# Mutating a minibinder against a Rap1a immunity protein domain

An arginine stands at one edge of a largely helical site, its positive charge beside a patch of leucine, isoleucine and alanine. The target is a Rap1a immunity protein domain-containing protein from Alphaproteobacteria, possibly just one domain of it, and the binder has 71 residues.

Target sequence: MGRRMATINLALSVFLFGFLKANAAEKSKTVSEMLSLYAAGTEQYRLVNTLIVGATGRALSWANSKLRVEGRNPLYCRPDKLIMNNEQYLLMLKNAVKKNPTLGTYPVNALGMIVLDILIDTFPCSKG

Starting binder: EFFFFGFTEEDLEQLEELAKKTSPEAVVNAIANLYFGVDGPVDLNDIDVTSPEQREVLKDLKALLERLKKK

Predicted structure:
Amino acid sequence: MGRRMATINLALSVFLFGFLKANAAEKSKTVSEMLSLYAAGTEQYRLVNTLIVGATGRALSWANSKLRVEGRNPLYCRPDKLIMNNEQYLLMLKNAVKKNPTLGTYPVNALGMIVLDILIDTFPCSKG
Amino acid sequence: EFFFFGFTEEDLEQLEELAKKTSPEAVVNAIANLYFGVDGPVDLNDIDVTSPEQREVLKDLKALLERLKKK
Repeated sequence: MGRRMATINLALSVFLFGFLKANAAEKSKTVSEMLSLYAAGTEQYRLVNTLIVGATGRALSWANSKLRVEGRNPLYCRPDKLIMNNEQYLLMLKNAVKKNPTLGTYPVNALGMIVLDILIDTFPCSKG
Repeated sequence: EFFFFGFTEEDLEQLEELAKKTSPEAVVNAIANLYFGVDGPVDLNDIDVTSPEQREVLKDLKALLERLKKK
């Protein structure tokens, strides 16, 4: 256990430290950790989490709008009358992770892909 | 219009108010903690990233810090 396991872990740790410095994704908080920091109730994490998730959702909405203006199929089909604010995007993410906890294991730097997958599932496009 | 991270002007106003209550560094450190796992005070120049996505986050974070310091 002791030095034998430490030797194996040291070699792996040296590789992981080098890889982690070159790839911030392994240092990134997971989506579940982000949501836990929101639940902990600190004002700065509550605000930062809400604004980051909301900004992600709005960026995807603008990408959809650009596709539609170009005459292309959108990524997802949210009803035109539905306006989503920052808190609604965060609630959507929270509910999706509760329903499928695997989504919470991904790093925050993949948040755009995760929110997009949720939007596609929530607002599927139908064939004409 | 949109700013760093796709924040609206309203979003930035909320961040500016929080920075006045705490500090520009505290706001930026919270974002850095999410994306890079850094704890406590961080020098953004010490964060090493190689992915294009993470480079954009770091660039936006540096610009946000400068904006919050001026407010």

All structures and binding outcomes here are computed predictions, not measurements. Each mutant is made from the working design, the best so far, and ranked against it. Mutations always refer to the binder.

## 1. Ala30Glu + Gln54Asn

Ala30, in helix 2, rests against target Tyr45, while Gln54, in helix 3, grazes target Asn109. The mutant ranks worse. Glu30 hydrogen-bonds to target Gln44 and Asn54 meets Asn109, but the pose shifts and helix 1 loses contacts. Glutamate may be too large here, though neither mutation is isolated.

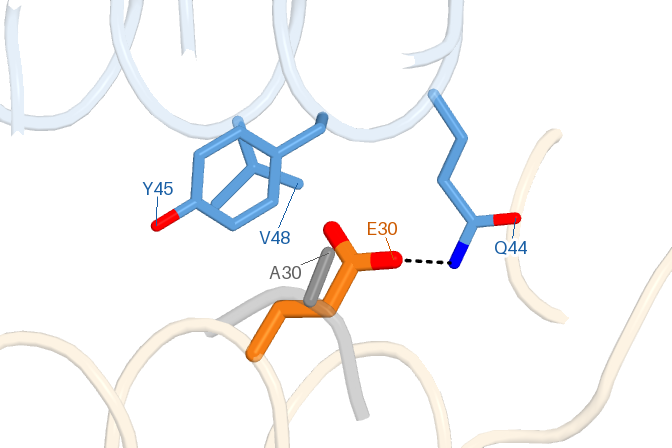
Ala30Glu by target Gln44, Tyr45 and Val48, with the old side chain gray, the new one orange and target residues blue. Each close-up shows one of several predicted models, with close polar atoms joined by dashes; the text follows the consensus of the predictions, so the two can differ.

## 2. Asp11Arg

Asp11, in helix 1, forms a salt bridge with target Arg58, hydrogen-bonds to Asn86 and touches Leu51. With arginine, the design ranks far worse. No reliable pose emerges, plausibly because two positive charges now face each other.

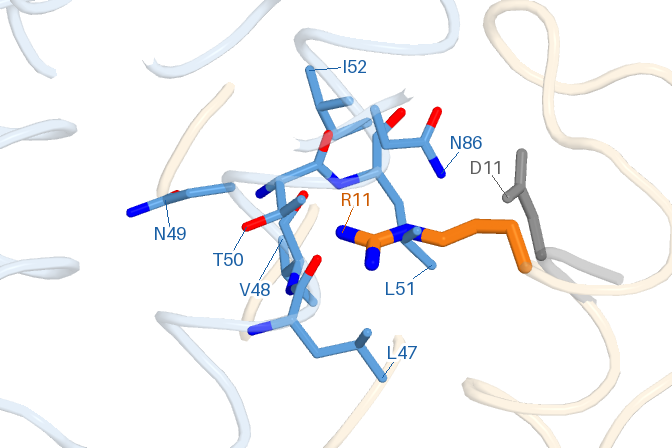
Asp11Arg laid onto the earlier pose, near target Leu51 and Asn86.

## 3. Asp11Leu + Gln14Arg

Asp11 pairs with target Arg58, and Gln14, a turn along the helix, lies against target Leu47. This pair ranks far worse, and its placement is uncertain. Leucine can form neither the salt bridge nor the hydrogen bond, a likely cost, although Arg14 may contribute.

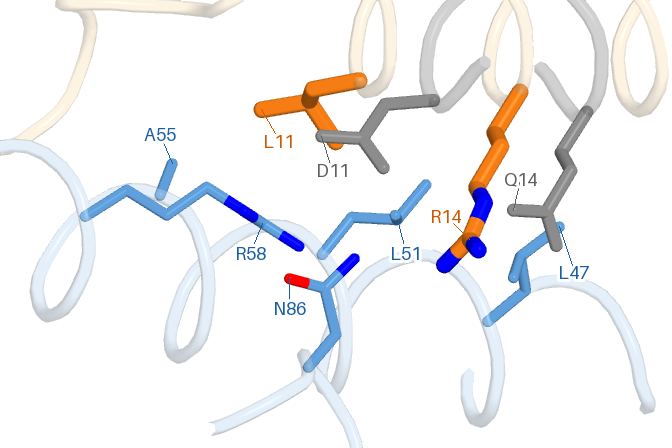
Asp11Leu + Gln14Arg with target Leu47, Leu51, Arg58 and Asn86.

## 4. Leu34Phe

Leu34, in helix 2, touches target Met34 and makes backbone hydrogen bonds to Ser28 and Lys29. Phenylalanine ranks far worse. Its ring reaches more of the target, including Leu37, Tyr45, Val48 and Asn49, yet the Ser28 bond disappears and binder Asn33 stops packing against Tyr45. The extra contacts may reflect crowding.

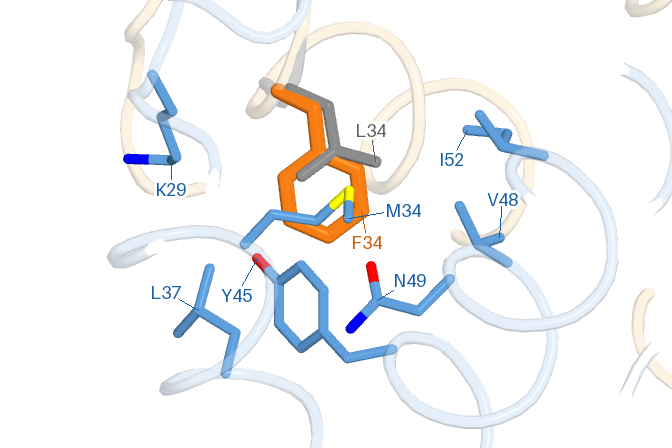
Leu34Phe among target Met34, Leu37, Tyr45 and Val48.

## 5. Phe5Tyr + Leu34Glu

Phe5, in the N-terminal loop, leans on target Ile52, and Leu34 on target Met34. The result ranks worse. Tyr5 moves to target Trp62, and binder Phe7 loses Ile52. Glu34 keeps Met34 but puts a charge in mostly nonpolar surroundings, so either mutation could be responsible.

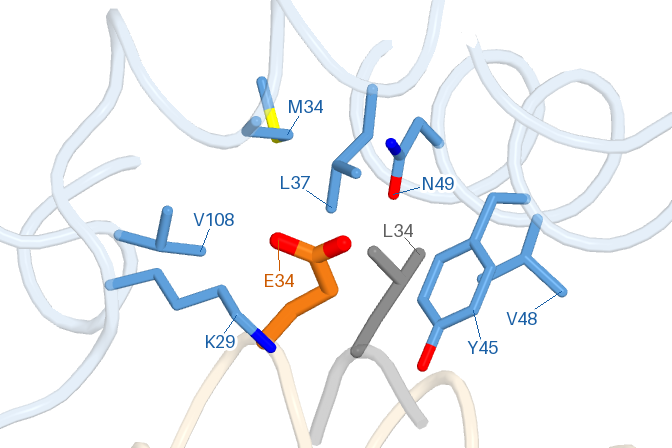
Leu34Glu beside target Lys29, Met34 and Tyr45.

## 6. Asp11Glu

Asp11 contacts target Leu51, Arg58 and Asn86. Glutamate ranks better and enters the working design. It keeps all three partners, while binder Thr8 eases away from Arg58. The extra methylene may let the acid reach them more comfortably, but the contacts alone do not explain the gain.

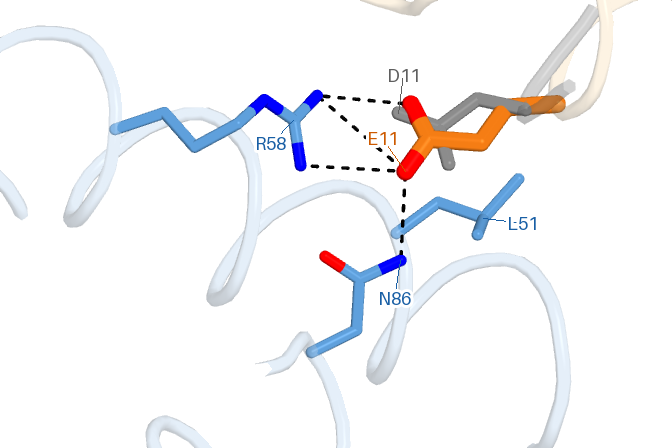
Asp11Glu with target Leu51, Arg58 and Asn86.

## 7. Tyr35Lys + Glu53Phe

Tyr35, in helix 2, lies against target Ile52, Val108 and Asn109, while Glu53, in helix 3, has no lasting target contact. The mutant ranks better, and both mutations carry forward. Lys35 keeps only a backbone hydrogen bond to Asn109, against which Phe53 now packs. Elsewhere, binder Ala26 meets target Gln44, and binder Asp39 forms a salt bridge with target Lys29. This comparison cannot divide the credit.

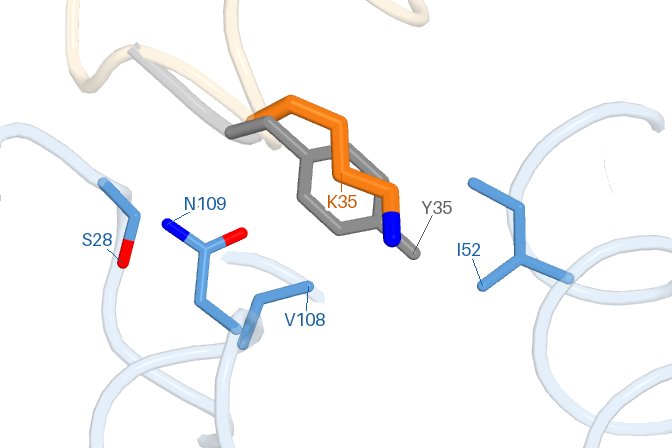
Tyr35Lys near target Ser28, Ile52, Val108 and Asn109.

## 8. Phe7Ala

From the N-terminal loop, Phe7 covers target Leu51, Ile52 and Ala55. Alanine ranks far worse. It only brushes Arg58, and binder Phe53 also loses its contact. A methyl group seems too small to bury this hydrophobic patch.

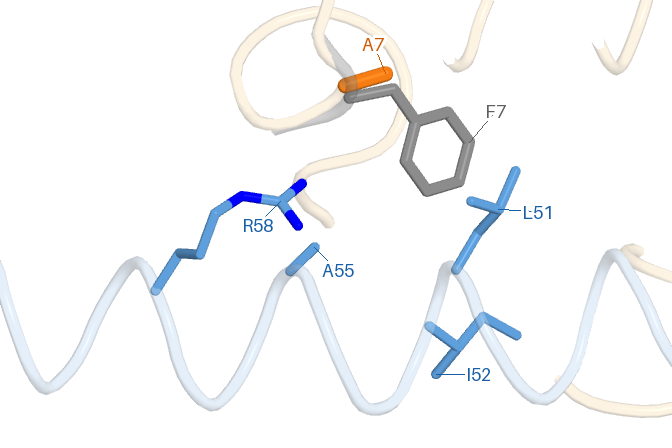
Phe7Ala by target Leu51, Ile52, Ala55 and Arg58.

## 9. Ala30Trp + Ile31Phe

Ala30 now sits against target Gln44 and Tyr45, and Ile31 against target Val48. Together the aromatics rank far worse. Trp30 adds Val48 and Phe31 adds Ile52, but binder Phe7, Ala26 and Leu34 each lose a contact. One or both rings probably prevent helix 2 from seating closely.

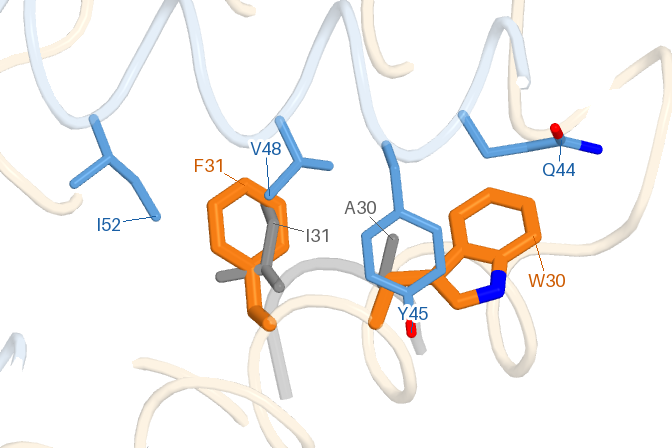
Ala30Trp + Ile31Phe against target Gln44, Tyr45, Val48 and Ile52.

## 10. Ala30Gly

Ala30 offers its methyl group to target Gln44 and Tyr45. Removing it makes the design rank far worse. Gly30 hardly reaches either residue, and neighboring contacts slip. Glycine also tends to destabilize helices. With the larger replacements in mind, this position appears to need a small side chain that still fills the gap.

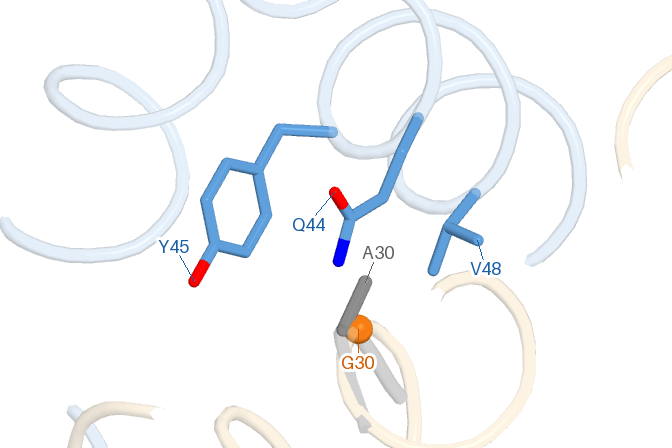
Ala30Gly facing target Gln44, Tyr45 and Val48.

## 11. Phe2Pro + Val38Thr

Phe2, near the N-terminus, touches target Arg58 and Trp62, and Val38, in the loop after helix 2, skims target Lys29. This mutant ranks better and becomes the working design. Pro2 has no persistent target contact, whereas Thr38 gains a backbone hydrogen bond to Lys29. That bond may help secure the loop, though neither mutation is tested alone.

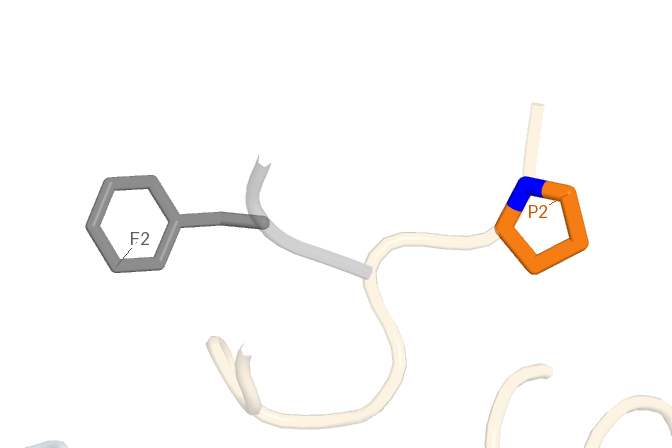
Phe2Pro, with the old binder laid onto the new pose and no target residue close enough to draw.

## 12. Lys35Tyr

Lys35 now makes only glancing contact with target Ser28, Ile52 and Asn109. Restoring tyrosine leaves the rank about the same, so lysine stays. The ring regains Ile52 and Val108 without evident benefit. This hints that Glu53Phe drove the gain in mutant 7, although the background has since changed.

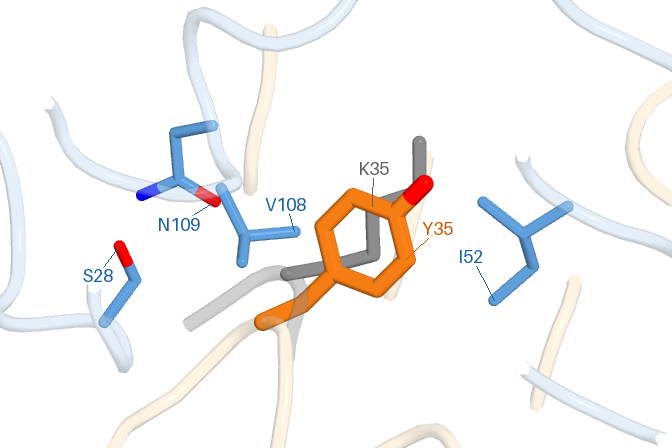
Lys35Tyr near target Ile52, Val108 and Asn109.

## 13. Phe7Val + Asp39His

Phe7 spans target Leu51, Ile52 and Ala55, and Asp39, a loop residue, pairs with target Lys29. The combination ranks worse. Val7 leaves the patch, much as alanine does, and His39 gives up the salt bridge. Valine is probably too short, but both losses could matter.

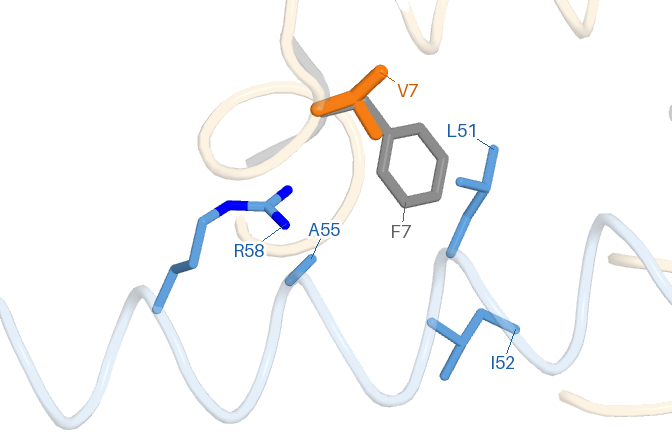
Phe7Val by target Leu51, Ile52, Ala55 and Arg58.

## 14. Thr8Glu + Glu11Thr

Thr8, just before helix 1, grazes target Arg58, while Glu11 engages both Arg58 and Asn86. The mutant ranks far worse. Glu8 takes over the salt bridge and Thr11 hydrogen-bonds to Arg58, but the Asn86 bond goes. The pose shifts, breaking binder Gly6's backbone bond to Arg58 and Phe7's contact with Leu51. The acid's position seems to matter as well as its charge.

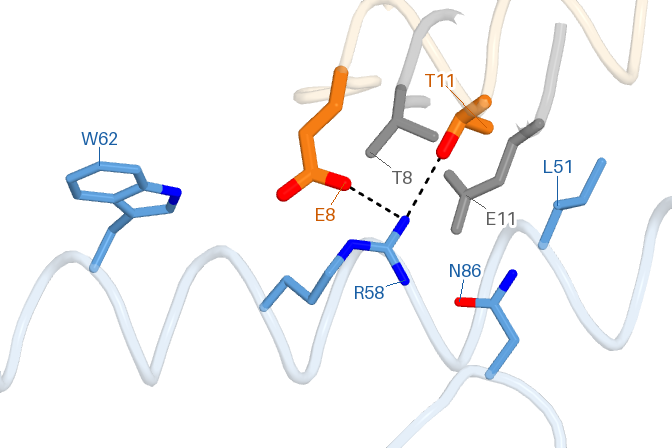
Thr8Glu + Glu11Thr with target Leu51, Arg58, Trp62 and Asn86.

## 15. Glu11Lys + Gln54Met

Glu11 holds target Arg58, and Gln54 now hydrogen-bonds to the backbone of target Glu26. These mutations rank far worse, with no dependable pose. Repulsion between Lys11 and Arg58 would echo mutant 2, though methionine also lacks glutamine's hydrogen-bonding amide.

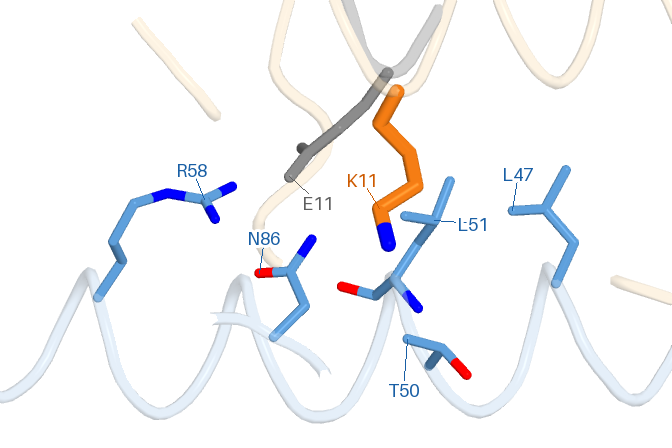
Glu11Lys laid onto the earlier pose, near target Leu51, Arg58 and Asn86.

## 16. Lys35Arg

Lys35 lies loosely beside target Ser28, Ile52 and Asn109. Arginine ranks about the same and is not kept. Arg35 makes a backbone hydrogen bond to Asn109, as tyrosine and lysine do in earlier models, suggesting that side-chain identity matters little among these three.

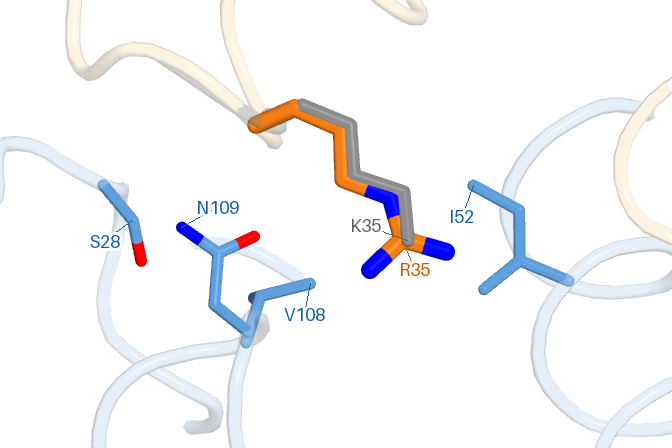
Lys35Arg near target Ser28, Ile52, Val108 and Asn109.

## 17. Gln14Trp + Thr50Tyr

Gln14 rests on target Leu47, and Thr50, in the loop before helix 3, just reaches target Glu26. The design ranks far worse with this pair. It cannot be placed with confidence, so contacts offer no explanation, although either ring might be too bulky.

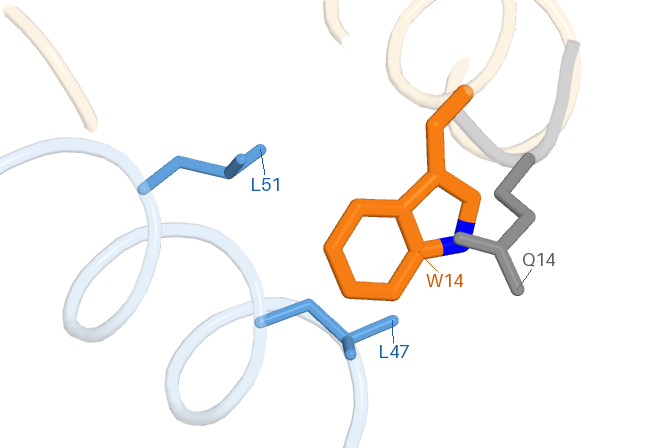
Gln14Trp beside target Leu47 and Leu51.

## The final design

The best design is mutant 11, carrying Phe2Pro + Asp11Glu + Tyr35Lys + Val38Thr + Glu53Phe. It ranks far better than the start, and its interface is predicted with confidence.

Final binder: EPFFFGFTEEELEQLEELAKKTSPEAVVNAIANLKFGTDGPVDLNDIDVTSPFQREVLKDLKALLERLKKK

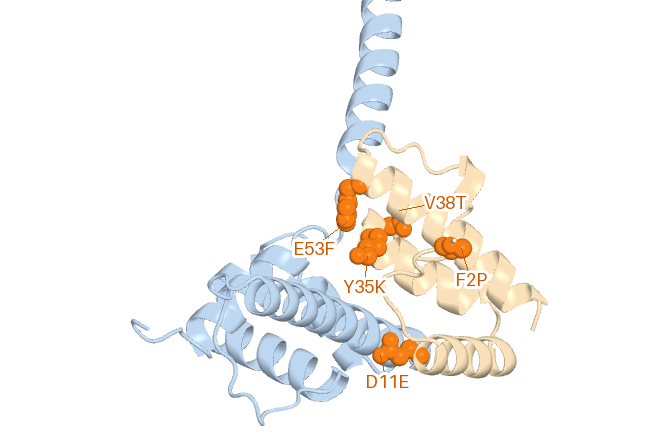
The final complex, with the target pale blue, the binder pale orange and side chains that differ from the start as orange spheres.

## What this target wants

The predictions favor an acid at binder position 11, glutamate over aspartate, reaching target Arg58 and Asn86. Beside it, they favor a large hydrophobic residue, Phe7, over target Leu51, Ile52 and Ala55. Binder Leu15 and Leu18 extend the nonpolar face along target Leu47, though neither is varied.

In helix 2, close fit appears to count for more than added contacts: Ala30 against target Gln44 and Tyr45, Ile31 against Val48, and Leu34 against Met34. Position 35 accepts tyrosine, lysine or arginine. Binder Gly37, Thr38 and Asp39 hold target Lys27 and Lys29 through backbone hydrogen bonds and a salt bridge, and binder Phe53 rests on target Asn109, although their individual contributions remain untested.

The predictions argue against a positive charge at binder position 11, small side chains at 7, glycine at 30 and phenylalanine at 34. On evidence from paired mutations only, they also discourage extra bulk at 14, 30 and 31, a charge at 34, and moving the acid from 11 to 8.